The target was a cell surface protein from Acetobacter, possibly a single domain of it.

Target sequence: MEGRMIPSSFLASRLGFSQVPLEEPAMAIPHALFVFLIESYLRSQPFHEEAYLRSNPDVAEALRAGHIPSAKEHYVTQGYWEERDGACPPFCEDWYLSQNPDVAVAVMQGECPSGAAHYTLYGRREGRCPCPELAPLYAAWQAVSAPAPQRAN

Starting nanobody sequence, numbered sequentially like the target: EVQLVESGGGVVQPGGSLRLSCAASGFTFSDSEMYWYRQAAGIERELIASIDSKGNTMYVDSVKGRFTISRDNSENTMYLQMNSLRAEDTGLYYCAAQIEEVPGYYRSYWGQGTLVTVSS

Backbone model:
Amino acid sequence: MEGRMIPSSFLASRLGFSQVPLEEPAMAIPHALFVFLIESYLRSQPFHEEAYLRSNPDVAEALRAGHIPSAKEHYVTQGYWEERDGACPPFCEDWYLSQNPDVAVAVMQGECPSGAAHYTLYGRREGRCPCPELAPLYAAWQAVSAPAPQRAN
Amino acid sequence: EVQLVESGGGVVQPGGSLRLSCAASGFTFSDSEMYWYRQAAGIERELIASIDSKGNTMYVDSVKGRFTISRDNSENTMYLQMNSLRAEDTGLYYCAAQIEEVPGYYRSYWGQGTLVTVSS
Repeated sequence: MEGRMIPSSFLASRLGFSQVPLEEPAMAIPHALFVFLIESYLRSQPFHEEAYLRSNPDVAEALRAGHIPSAKEHYVTQGYWEERDGACPPFCEDWYLSQNPDVAVAVMQGECPSGAAHYTLYGRREGRCPCPELAPLYAAWQAVSAPAPQRAN
Repeated sequence: EVQLVESGGGVVQPGGSLRLSCAASGFTFSDSEMYWYRQAAGIERELIASIDSKGNTMYVDSVKGRFTISRDNSENTMYLQMNSLRAEDTGLYYCAAQIEEVPGYYRSYWGQGTLVTVSS
């Protein structure tokens, strides 16, 4: 698939600039543009349809009933924003604990039942990586964003 | 193959009680970690309680002291006893299971939900 992109000057004009302000530490963008960029990114990624449908029986029923156009479109426009499981590689308990010693200690002391429970309750929002397959992606996002507060339990 | 079926939802007045059930099949229930989530219209699903295979429980602050999660491994059923219900507890309640599909790797499976409405 060939790359198709609008000129940067077109993008800048839609944001109210004469040029994209590459030196600014932050910038405001319209909510619709933010959503469009995220959805465009998600559409470019591999999608594990069977796993998504197995994990989300309401989505599977909606697809069979013709109420949604595809599982991937549901994920991109709704499921991602609802933090639905199934689209990503599975959670890896031993690896998660090896990367998060504070959580591992809490689990060993009985303060948290598992790494998976910690991830669901806290780790996901804190930006902790759930499996080794996603580690490069998490590192890239952490390099461009502020760290979140973290807790073991 | 994996099936989770919630039941026990309904309409209740503030201060009332309901008991939800989640009947499970297609996996080894006694080895699984089980969860209750709720979802108000238009927002993300919120984990509210969990119970592991040993019976250890965890609750979010908003339900502590009011909700009790339990399991009966002989009947492959998880329960949520909800007391002192409030209007903000209104929502679709889902059960979920974390299932080890490959050694060390887990996926979550969900039911279709049961509706709880707290209104006067």

No experiment stands behind these structures or binding outcomes; all are computed predictions.

## Step 1: Position 33

Once E was changed to R at position 33, in CDR1, the predicted interaction was undermined. E33 had hydrogen-bonded to target S114, and the variant could not be placed reliably. Arginine, longer and oppositely charged, probably could not replace that bond. The starting design remained the template, the best design so far.

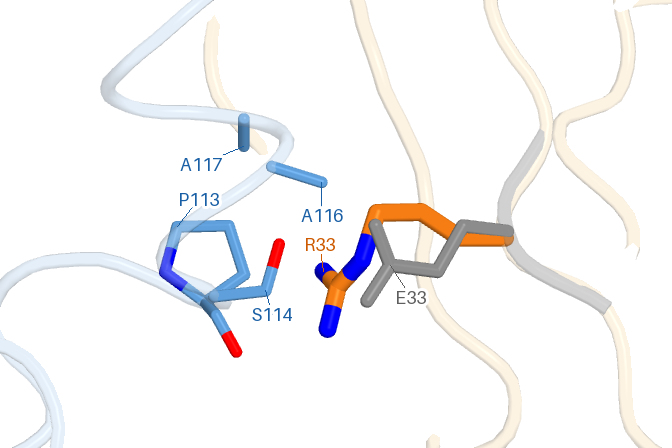
E to R at position 33, overlaid on the template's pose near target P113, S114, A116 and A117, with the old side chain gray, the new one orange and target residues blue. Here and below, any dashes link polar atoms that lie close in one sampled model; the text counts only contacts that most of the models share.

## Step 2: Position 108

In this binder, S to K at position 108, in CDR3, did not appreciably alter predicted binding. Serine's hydrogen bonds to target S55 and D85 gave way to a salt bridge with D85. The lysine also approached the target's positive R124, which may have cancelled any gain. The template kept serine.

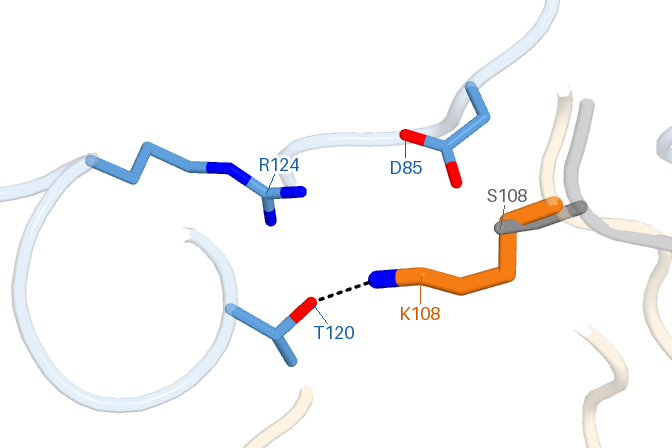
S to K at position 108, with target D85, T120 and R124.

## Step 3: Position 35

With Y to M at position 35, in CDR1, computed binding stayed put. Tyrosine had only grazed target A116 and A117, and methionine made no lasting contact, so little seemed to be at stake. The mutation was not kept.

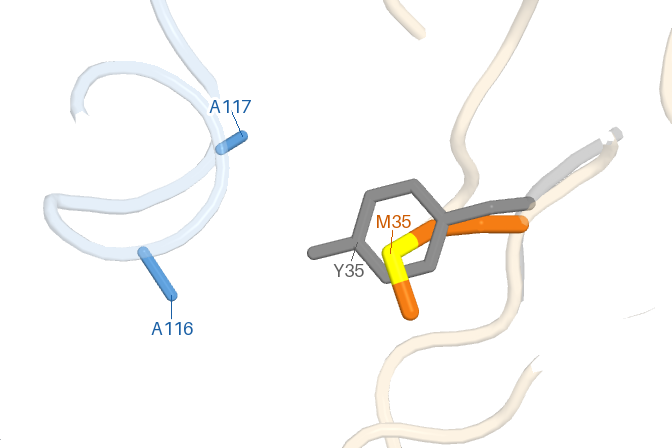
Y to M at position 35, with target A116 and A117.

## Step 4: Position 107

Once R became Y at position 107, in CDR3, the modelled interaction weakened. Arginine had rested against target P90 and hydrogen-bonded to the backbone of target C88. No dependable pose emerged, but a rigid ring plausibly lacked arginine's flexible reach into this loop.

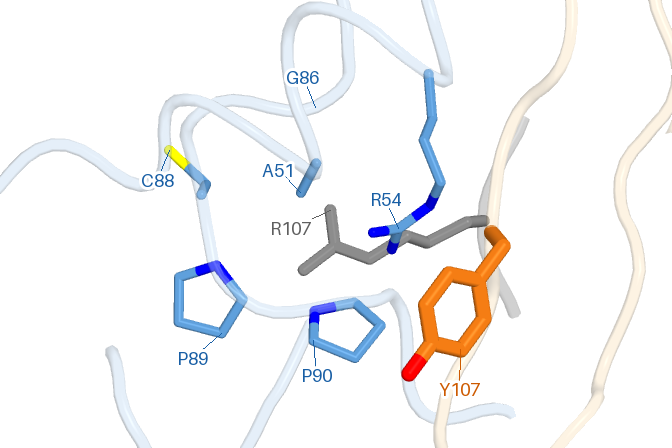
R to Y at position 107, overlaid on the template's pose near target G86, C88 and P90.

## Step 5: Position 52

In this binder, D to N at position 52, in CDR2, boosted predicted binding. Both residues lay against target P113, but asparagine added a hydrogen bond to its backbone. An amide can donate to a carbonyl oxygen, whereas charged aspartate cannot, which likely explained the gain. Binder Y105 also gained a hydrogen bond to target E133. This variant became the template.

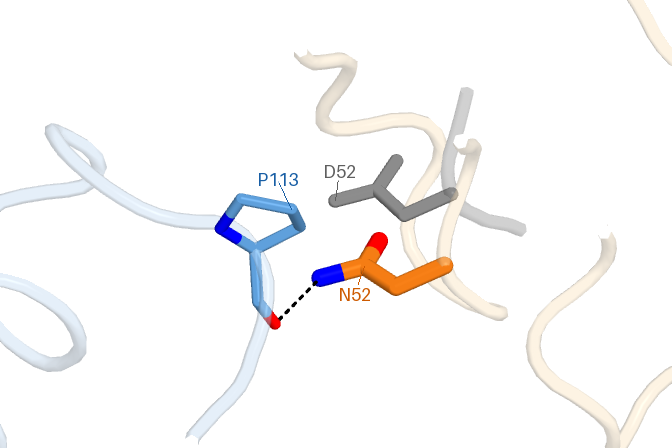
D to N at position 52, with target P113.

## Step 6: Position 50

With S to G at position 50, in CDR2, expected binding went down. Serine had made only glancing contact with target P113 and A117, and the variant's placement was uncertain. Removing the side chain may have widened a gap beside these nonpolar residues.

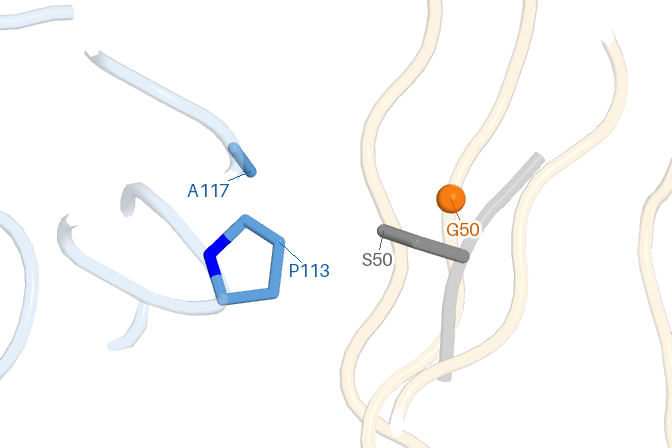
S to G at position 50, with target P113 and A117.

## Step 7: Positions 52 and 107

Once N to D at position 52 and R to K at position 107 were made together, predicted binding was roughly preserved. The pose changed, however. N52 had engaged target P113, and R107 target A51, G86, C88 and P90, yet neither replacement held a steady contact. The contacts did not explain the tie, which said little about lysine in the original pose. The template was unchanged.

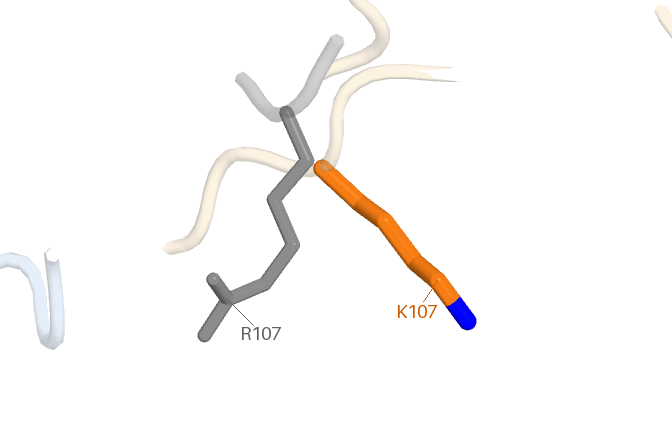
R to K at position 107, with the old binder overlaid on the new pose and no target residue near enough to draw.

## Step 8: Position 33

In this binder, E to N at position 33 reduced predicted binding. The variant had no trustworthy pose. Asparagine can form hydrogen bonds, but it is neutral and shorter, and perhaps could not reach target S114 as glutamate had.

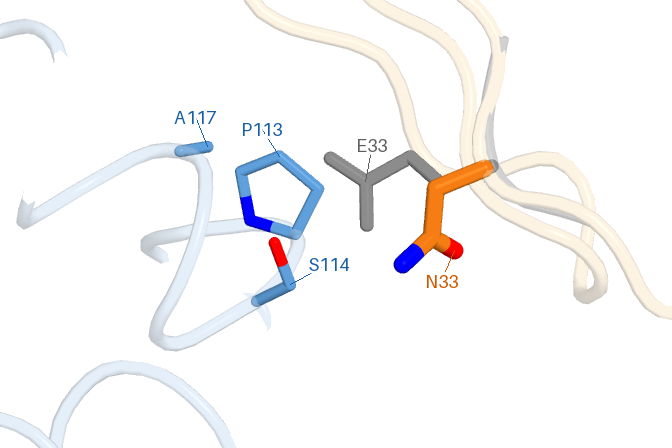
E to N at position 33, overlaid on the template's pose near target P113, S114 and A117.

## Step 9: Position 105

With Y to L at position 105, in CDR3, computed binding fell sharply. Tyrosine had lain against target P90, C92, P132 and E133 and hydrogen-bonded to E133. Leucine offers neither a broad ring nor a hydroxyl, and either loss could explain why no convincing complex emerged.

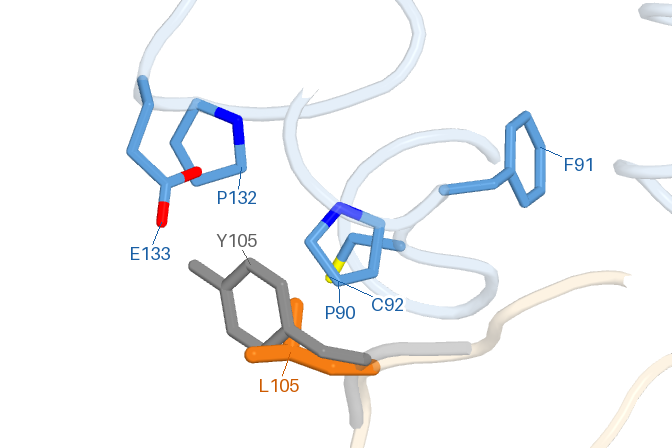
Y to L at position 105, with target P90, F91, C92, P132 and E133.

## Step 10: Position 104

Once G became F at position 104, in CDR3, the predicted interaction was severely undermined. Glycine had only brushed target F91, C92 and E93, yet the variant could not be positioned with confidence. The loop probably needed glycine's small size or backbone freedom to approach this stretch.

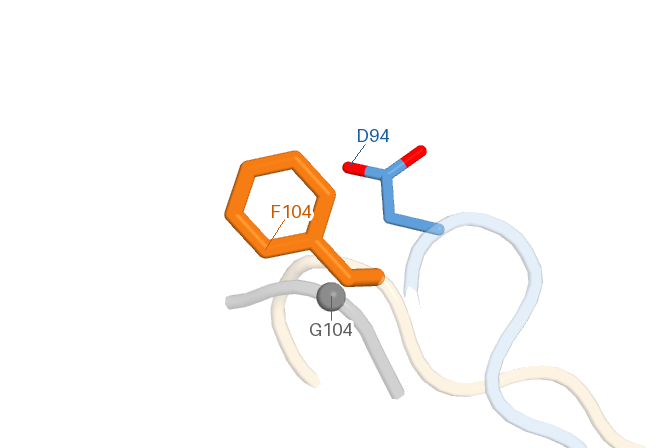
G to F at position 104, with target D94.

## Step 11: Position 33

In this binder, E to D at position 33 greatly reduced modelled binding and left the pose uncertain. Aspartate keeps the charge but is one methylene shorter. Charge alone was therefore insufficient, and the hydrogen bond to target S114 seemed to depend on reach.

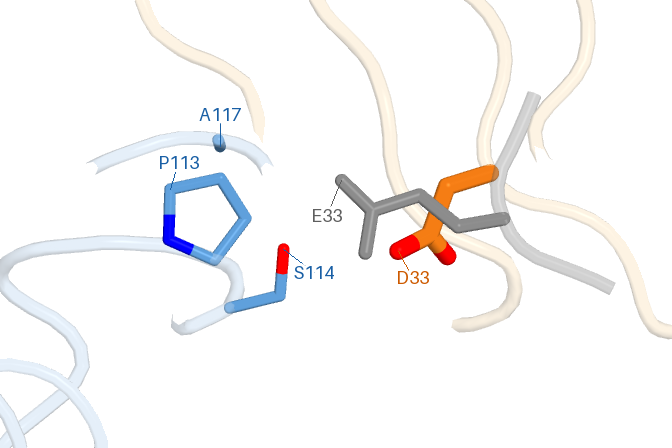
E to D at position 33, with target P113, S114 and A117.

## Step 12: Position 109

With Y to R at position 109, in CDR3, predicted binding went up. Tyrosine had leaned on target R54 and hydrogen-bonded to it. Arginine kept the packing and bonded to the R54 backbone, which apparently outweighed bringing two positive charges together. Binder M58 also gained contact with target A117. The mutation joined N52 in the template.

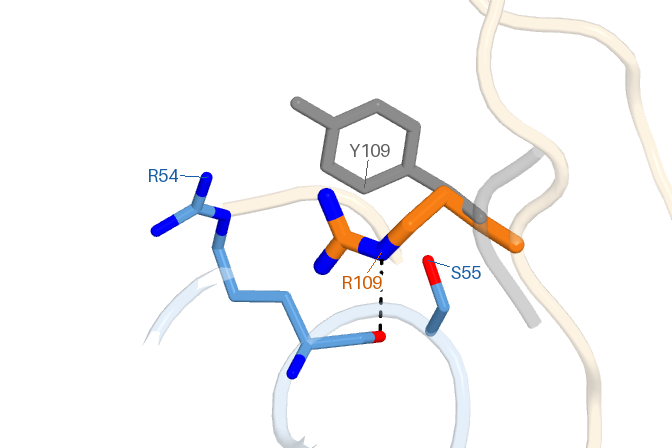
Y to R at position 109, with target R54 and S55.

## Step 13: Position 107

Once R became H at position 107, the computed interaction was greatly weakened. Arginine had touched target A51 and P90 while hydrogen-bonding to the backbone of target G86 and C88. Histidine, which gave no reliable pose, was probably too short to span those sites.

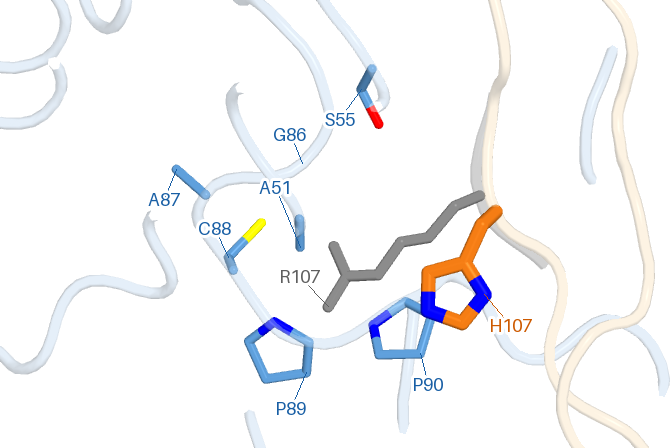
R to H at position 107, with target residues including A51, G86, C88 and P90.

## Step 14: Position 50

In this binder, S to V at position 50 boosted expected binding. Where serine had skimmed target P113 and A117, valine packed against both. Together with the loss on glycine, this suggested a space that rewarded nonpolar filling. Elsewhere, binder R45 gained contact with target R84, and binder M58 lost its contact with A117. Valine was carried forward.

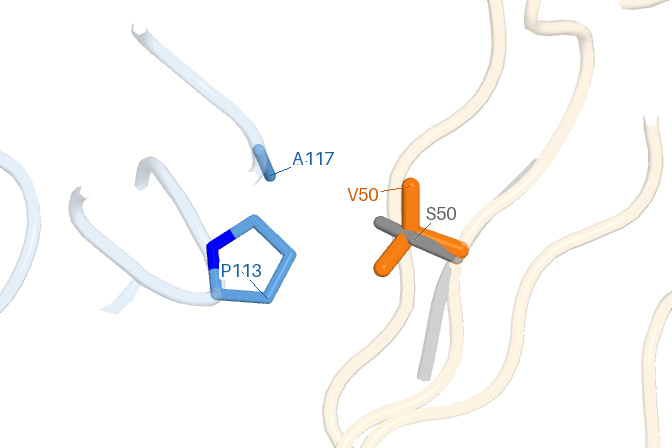
S to V at position 50, with target P113 and A117.

## Step 15: Positions 58 and 98

With M to F at position 58, in CDR2, and Q to M at position 98, in CDR3, predicted binding rose. M58 had contacted target C112, P113, L121 and Y122, whereas phenylalanine kept only P113 and L121. Q98 had lightly touched target A116, and methionine grazed both A116 and target F91. A better nonpolar fit was possible, but the contacts did not clearly explain the gain, and neither mutation was tested alone. Both entered the template.

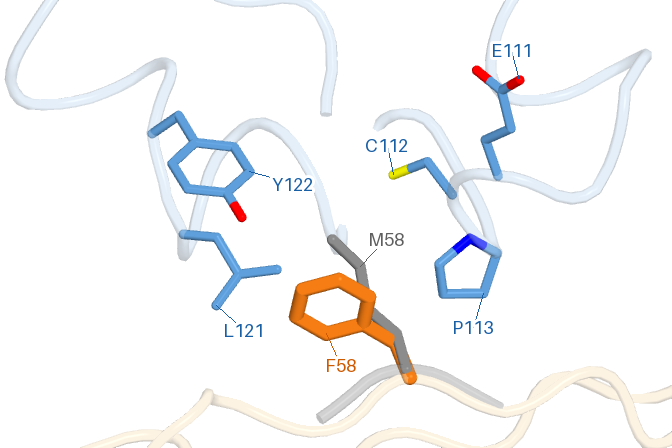
M to F at position 58, with target E111, C112, P113, L121 and Y122.

## Step 16: Position 33

Once E became P at position 33, the modelled interaction was badly undermined, with no credible pose. Proline's side chain could not replace glutamate's hydrogen bond to target S114, and its ring may also have distorted CDR1. The template kept glutamate.

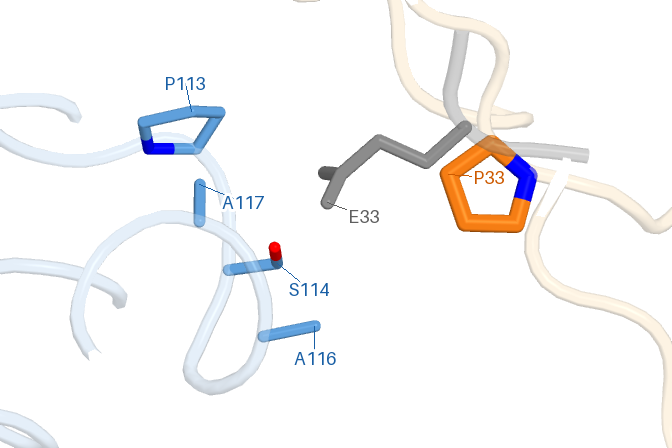
E to P at position 33, with target P113, S114, A116 and A117.

## What the predictions favored

The best design came from step 15 and was predicted to bind far better than the start. It carried S to V at position 50, D to N at 52, M to F at 58, Q to M at 98 and Y to R at 109, and its interface was modelled with confidence.

Final sequence: EVQLVESGGGVVQPGGSLRLSCAASGFTFSDSEMYWYRQAAGIERELIAVINSKGNTFYVDSVKGRFTISRDNSENTMYLQMNSLRAEDTGLYYCAAMIEEVPGYYRSRWGQGTLVTVSS

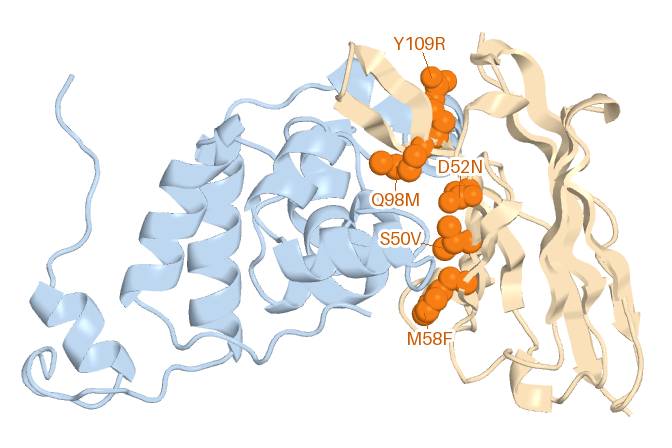
The final complex, with the target pale blue, the binder pale orange and side chains that differ from the start as orange spheres.

Against the target stretch from P113 to L121, the predictions favored nonpolar packing alongside well-placed hydrogen bonds. In the binder, that meant glutamate at 33 to reach target S114, an amide at 52 for the P113 backbone, and a compact hydrophobic side chain at 50. Binder F58 and M98 were favored as a pair.

In CDR3, they favored glycine at 104, tyrosine at 105 for both packing and hydrogen bonding, and arginines at 107 and 109, against the target's G86 to P90 loop and R54 respectively. Binder G104 and Y106 made backbone hydrogen bonds with target E93 and F91. Binder R45 and E101 formed salt bridges with target D58 and R54, although neither was varied. Positions 35 and 108 each tolerated the one replacement tried.

The predictions argued against shortening or otherwise replacing binder E33, removing the side chain at 50, adding bulk at 104, giving up tyrosine at 105, and placing a ring at 107.